The target was an Hpt domain-containing protein from Pseudomonadota.

Target sequence: MSDNIEHLDLSALAELKEVMEEEFDILLETFLHDSAERVIQIKEAMKAQDAEALSRAAHSFKGSCTNIGVPILAKLCMEAEQKGKQNDLEGIEELVGSIEQSFTQVTQLLKEHLS

Starting nanobody, numbered sequentially along the chain: QVQLVESGGGLVQPGGSLRLSCAASGFTFDPDFYIIMGWFRQAPGQGLEAVAAIFWGSDGGYYADSVKGRFTISRDNSKNTLYLQMNSLRAEDTAVYYCAAIRWRISPGLTVKRYWGQGTLVTVSS

A model of the two together, with the target as the first chain:
């Protein structure tokens, strides 16, 4: 019950939909396309052991997740950003796996809310 | 104070190319705000159609099905300029093209501002 609420902030999404009107679907589709690119960037940064690239990609992804209302994914991105800033990639494979899993869930849930 | 100024429109034959530019000024890039920028078009007697959109700081973007593979949205951060490269133009691409930006912040309270350019006419004549 709380886990489904935590994946999407339905109140924030409803407010955003009301204000964005006809542009809401474009916003969500742009978010999904951008997010897919960010997941790829995070995975590539992990493989290259490039902490700076990881931090940059995770920071951008965190920002868009927060501003769409996707709190679990935003928190995971914040953790990845912090690991990159600290140049500490211990456990990063598990964290990136969690990001991918959360993104898959978010994608499914948001597509059910598209017009 | 925020201004979006389009340029690059004109008359072109089918199969040709144009590059639209949108110079943005007066934006404050505050980390608490998020920005999506894009191109919209309106053909005579039609409603407004989204063509392409991109989050500020992103390399990839959304494209309408009608323009995928032919149009490319991009931006140059150093010039605060959004571009639309339009290739393989068709008569049905004839429209006024508008640059738009939506800037928002959810916290501490939802704030949304929309900005529109004046439009630039693209005519594809057969």
């Amino acid at each position: 019950m709380s886990d489904n609420i935590e994946h999407l902030d339905l109140s924030a999404l409803a407010e955003l939909k009301e204000v964005m009107e006809e542009e809401f679907d474009i916003l969500l589709e742009t978010f999904l396309h951008d997010s897919a690119e960010r997941v790829i960037q995070i995975k590539e940064a992990m493989k290259a052991q490039d902490a700076e690239a990881l931090s940059r990609a995770a920071h951008s992804f965190k920002g868009s997740c927060t501003n769409i209302g996707v709190p679990i994914l935003a928190k995971l991105c914040m953790e990845a950003e912090q690991k990159g800033k600290q140049n500490d990639l211990e456990g990063i494979e598990e964290l990136v796996g969690s990001i991918e899993q959360s993104f898959t869930q978010v994608t499914q849930l948001l597509k059910e809310h598209l017009s | 104070q925020v201004q979006l100024v389009e340029s690059g429109g004109g008359l072109v034959q089918p199969g040709g190319s144009l590059r639209l530019s949108c110079a943005a000024s007066g934006f404050t890039f505050d980390p608490d705000f998020y920005i999506i920028m894009g191109w919209f078009r309106q053909a005579p007697g039609q409603g407004l159609e989204a063509v392409a959109a991109i989050f500020w700081g992103s390399d990839g973007g959304y494209y309408a099905d009608s323009v995928k593979g032919r149009f490319t949205i991009s931006r140059d951060n150093s010039k605060n300029t959004l571009y639309l490269q339009m290739n393989s133009l068709r008569a049905e691409d004839t429209a006024v093209y508008y640059c738009a930006a939506i800037r928002w912040r959810i916290s501490p309270g939802l704030t949304v501002k929309r900005y529109w350019g004046q439009g630039t006419l693209v005519t594809v004549s057969s």

All structures and effects on binding described here were computed, not measured.

The first step, D32G in the binder's CDR1, was predicted to leave binding essentially unchanged. The aspartate only grazed target N67, as did the glycine, so this side chain appeared to contribute little. The starting design remained the reference, the best design so far, on which each new variant was built and against which it was judged.

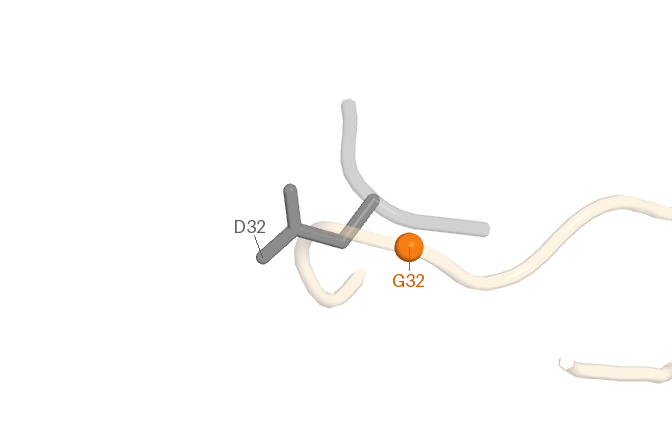
D32G is shown with no target residue near enough to draw; close-ups use gray for the old side chain, orange for the new one and blue for target residues. Here and below, any dashes link polar atoms that lie close in one sampled model; a bond that most other predictions lack is treated as absent in the text.

G61S, in CDR2, also scored level with the reference. The glycine had only brushed target H33, whereas the serine formed a backbone hydrogen bond to it. Elsewhere, binder Y34 lost its packing on target G63 and S64, so gains and losses may have cancelled. The mutation was not kept.

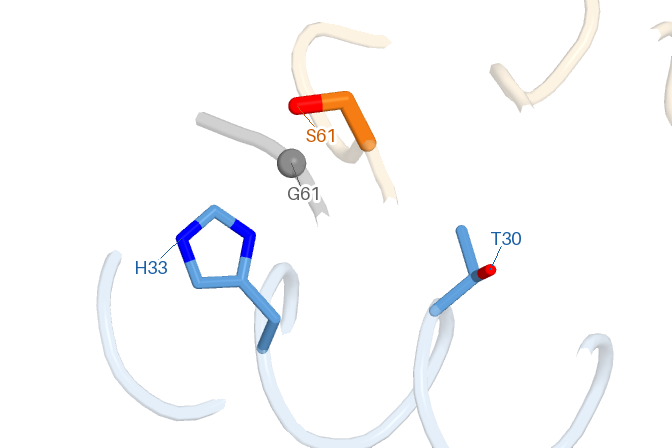
G61S is shown with target T30 and H33.

The CDR1 mutation Y34D was predicted to improve binding. The tyrosine had rested against target G63, S64 and N67, and the shorter aspartate touched only N67. Meanwhile, binder F55 gained packing on target S64 and binder W104 on target L16. Removing the bulky ring may have let neighbouring side chains settle, although the L16 contact had also appeared in both neutral steps. This variant became the reference.

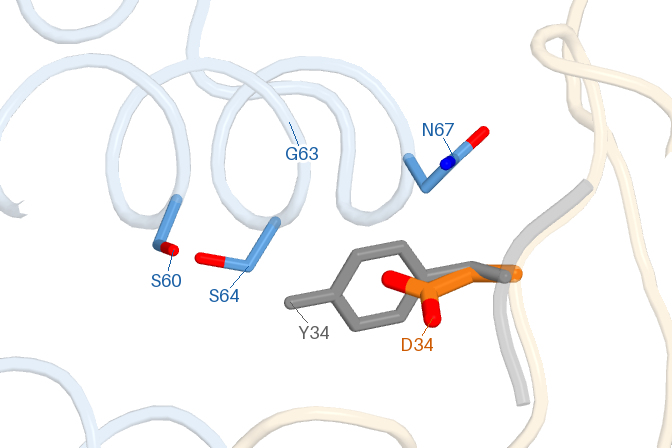
Y34D is shown with target S60, G63, S64 and N67.

G60K, in CDR2, made no appreciable difference to the score. The glycine had lightly touched target D34, and the lysine lay against target E37 without forming a salt bridge. The position evidently had room for a long side chain but gained nothing from this one, and glycine was retained.

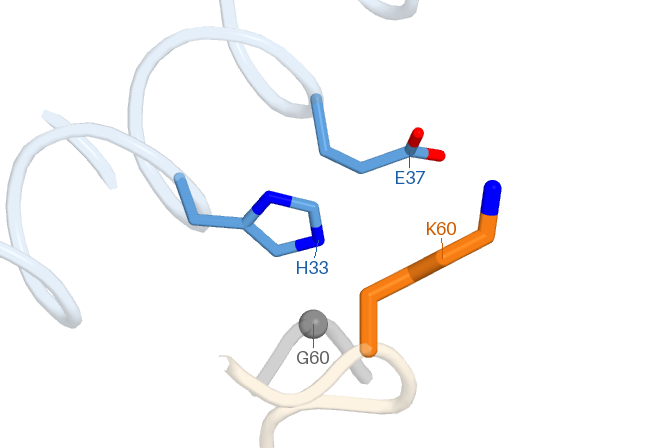
G60K is shown beside target H33 and E37.

The next step combined D32N in CDR1 with W104N in CDR3 and was predicted to impair binding severely. In the reference, the tryptophan packed against target L16, M20, L27 and N67 and hydrogen-bonded to the N67 backbone. The variant could not be placed reliably on the target, so its contacts were unknown. Because binder position 32 had tolerated glycine, loss of the large indole from a hydrophobic patch was the likelier cause, though the mutations were not separated. Neither was kept.

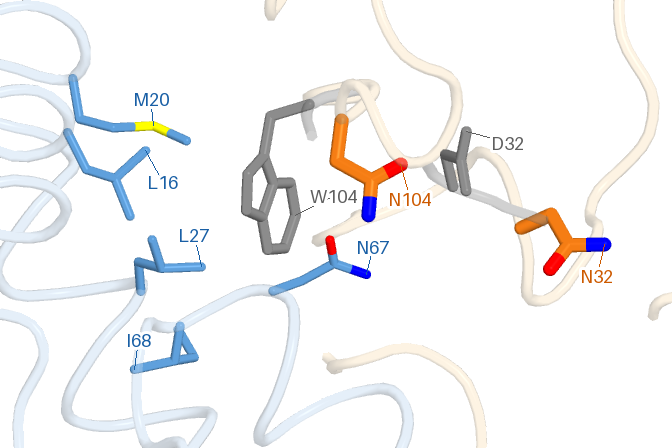
W104N and D32N are shown with the variant laid onto the reference pose, alongside target L16, M20, L27, N67 and I68.

Pairing W104N with the CDR2 mutation G60T gave a design that was far inferior by the score. Again, no dependable binding pose emerged. W104N was never tested alone, but it was common to both pairs, which suggested that a small polar amide could not replace the tryptophan against the target's leucines and methionine. The reference stood.

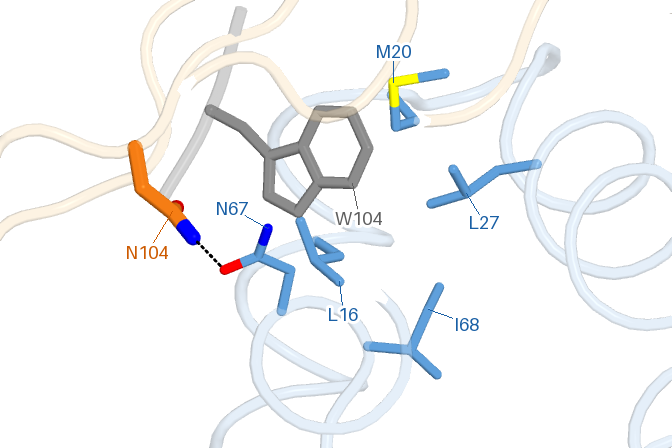
W104N is shown with target L16, M20, L27, N67 and I68.

R114Q, in CDR3, was predicted to impair binding. The arginine had formed a salt bridge with target E23, hydrogen-bonded to the backbone of target V19 and M20, and packed against M20. The shorter, neutral glutamine hardly reached any of the three. This acidic part of the target therefore seemed to favor a long, positively charged side chain, and the mutation was discarded.

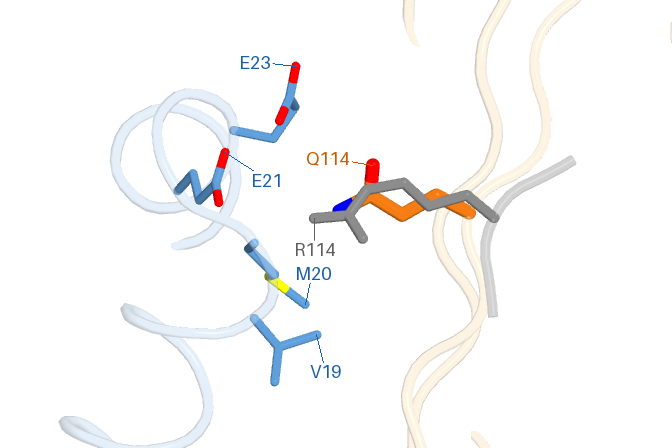
R114Q is shown with target V19, M20, E21 and E23.

A variant carrying S58G in CDR2 and R114K in CDR3 was superior by the score. The lysine preserved the salt bridge to target E23 and both interactions with M20, giving up the hydrogen bond to V19. The glycine lost the serine's hydrogen bond to target D34, but the adjacent binder D59 gained a backbone hydrogen bond to that residue, a salt bridge with target R38 and a hydrogen bond to target Q41. Glycine may have allowed the loop to fit more closely against the helix, although neither mutation could be credited alone. Both entered the reference.

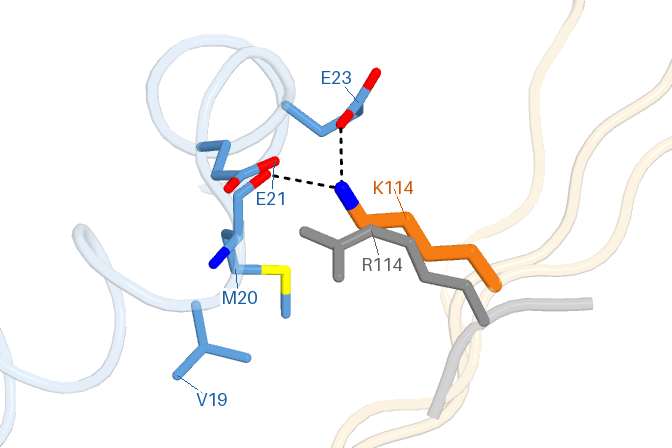
R114K is shown with target V19, M20, E21 and E23.

In the binder's CDR1, D34N proved inferior by the score and was not adopted. Like the aspartate, the asparagine packed against target N67, and it added a hydrogen bond there. Elsewhere, binder F40 lost contact with target I26, while binder Y62 gained contact with target H33. These changes did not clearly explain the preference for the charged residue.

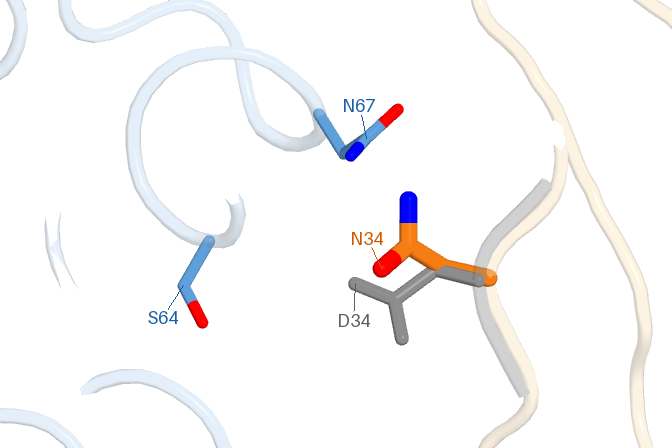
Binder D34N is shown beside target S64 and N67.

Predicted binding was about the same after L110F, in CDR3. Leucine and phenylalanine both lay against target E15, L16 and V19, and no other contacts changed. This helical surface appeared to accept either hydrophobic side chain, with no reward for the larger ring, so leucine stayed.

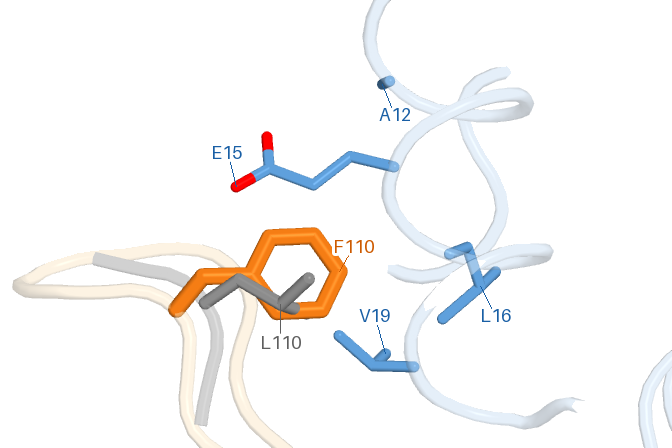
L110F is shown with target A12, E15, L16 and V19.

The CDR2 mutation G58N was predicted to impair binding. Where the glycine had only skimmed target D34 and R38, the asparagine packed against D34 and hydrogen-bonded to it. Its neighbours lost out, however: binder G57 gave up a backbone hydrogen bond to target R38, and binder D59 lost both its backbone hydrogen bond to target D34 and its salt bridge with R38. A side chain here seemed to cost the loop more than it added, and glycine was kept.

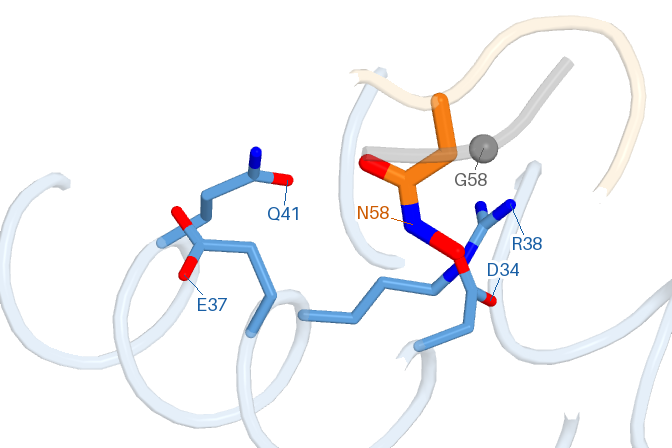
G58N is shown with target D34, E37, R38 and Q41.

Together, G60Y in CDR2 and V112D in CDR3 left the design far inferior by the score. The tyrosine packed against target E37, which the glycine had only grazed. The valine had covered target V19 and M20, whereas the aspartate made no stable contact, and binder W104 also lost its hydrogen bond to the target N67 backbone. Placing a carboxylate beside a hydrophobic patch was a plausible cause, particularly as binder position 60 had tolerated lysine, but a penalty from the tyrosine could not be excluded. Both mutations were dropped.

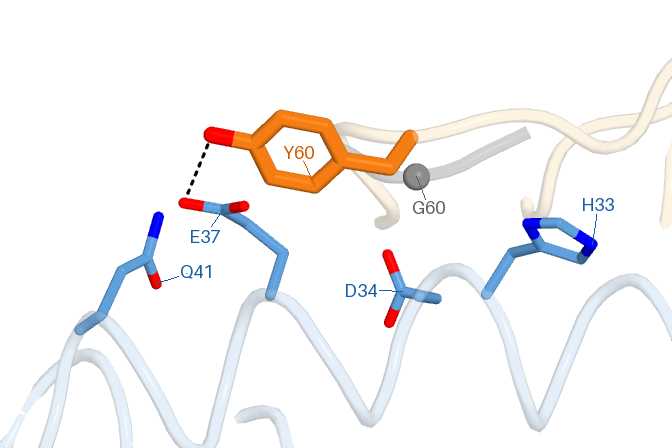
G60Y is shown with target H33, D34, E37 and Q41.

D59V, in CDR2, was predicted to improve binding. The valine gave up the aspartate's salt bridge with target R38 and hydrogen bond to Q41, packing instead against E37, R38 and Q41. Its backbone hydrogen bond to target D34 persisted, binder G60 gained one to the same residue, and binder Y62 came to rest on target H33. The aliphatic portions of long polar side chains can offer a good surface for valine, and removing a negative charge near target D34 and E37 may also have helped. The variant became the reference.

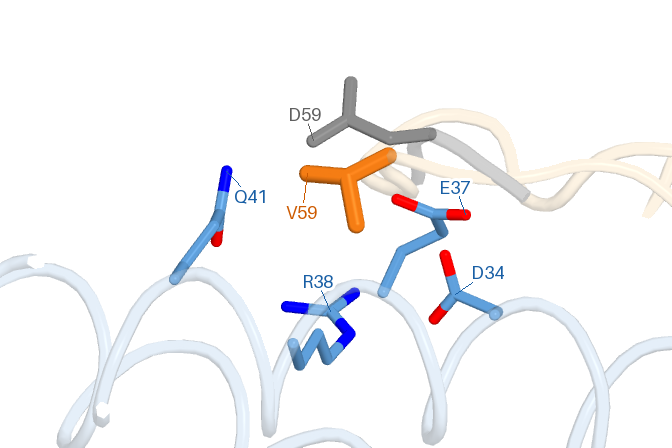
D59V is shown with target D34, E37, R38 and Q41.

At the neighbouring position, G58Y was predicted to impair binding greatly. Unlike the glycine, the tyrosine packed against target D34, R38 and S60 and hydrogen-bonded to the S60 backbone. Binder V59, however, lost its backbone hydrogen bond to target D34 and its packing on E37 and R38. As with asparagine, the added side chain appeared to displace the adjacent loop from the helix, and the reference was unchanged.

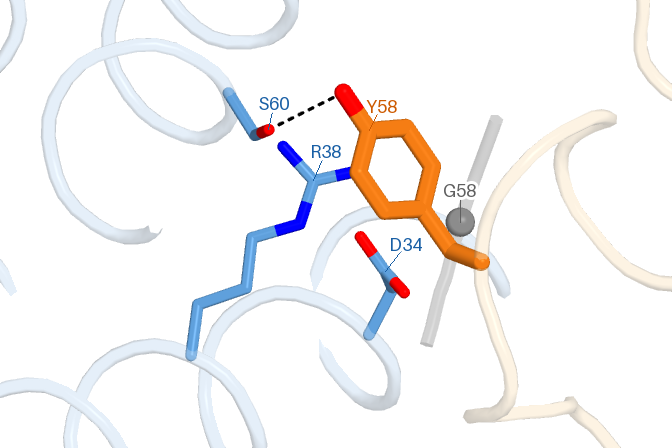
G58Y is shown with target D34, R38 and S60.

The combination of I36S in CDR1 and K114F in CDR3 was far inferior by the score. The isoleucine had packed against target L27 and T30, while the serine scarcely reached L27. The phenylalanine still lay against target M20 and E23, but lacked the lysine's hydrogen bond to the M20 backbone and its salt bridges, which in this reference involved both E21 and E23. Binder W104 also lost its hydrogen bond to target N67. Hydrophobic packing and charge pairing were removed together, so their shares of the penalty were unresolved. Neither mutation was kept.

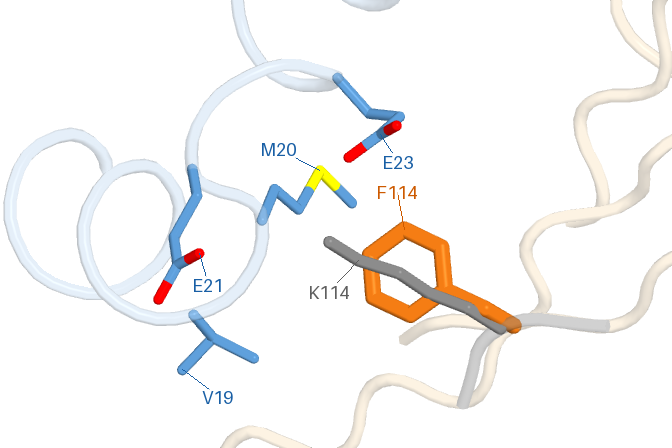
K114F is shown with target V19, M20, E21 and E23.

The best design overall carried Y34D, S58G, D59V and R114K. It was far superior to the starting design by the score, and its interface was predicted with confidence.

Final sequence: QVQLVESGGGLVQPGGSLRLSCAASGFTFDPDFDIIMGWFRQAPGQGLEAVAAIFWGGVGGYYADSVKGRFTISRDNSKNTLYLQMNSLRAEDTAVYYCAAIRWRISPGLTVKKYWGQGTLVTVSS

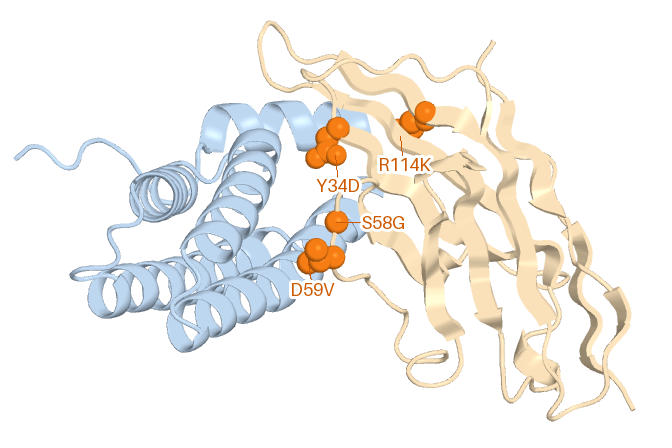
The final complex is shown with the target in pale blue, the binder in pale orange and the side chains that differ from the start as orange spheres.

Overall, the predictions favored a binder that covered the target's hydrophobic patch of L16, V19, M20 and L27 with nonpolar side chains. Binder W104 appeared central, combining a large aromatic surface with a hydrogen bond to the target N67 backbone, and it was supported by binder V112 and I36, although the evidence for all three came from paired mutations. Either leucine or phenylalanine served at binder position 110. At position 114, the predictions favored lysine or arginine, able to reach both target E23 and the M20 backbone. Binder F55, Y62, I102 and I106 supplied further packing but were never varied.

Along the target helix from D34 to Q41, the predictions favored a close approach by the CDR2 backbone, with glycine at binder position 58 and valine rather than aspartate at 59. At binder position 34, facing target N67, aspartate was preferred to both tyrosine and asparagine. The predictions disfavored designs with small polar or acidic residues at binder positions 36, 104 or 112, a neutral residue at 114, or a side chain at 58 that made its own contacts at the expense of its neighbours' backbone hydrogen bonds.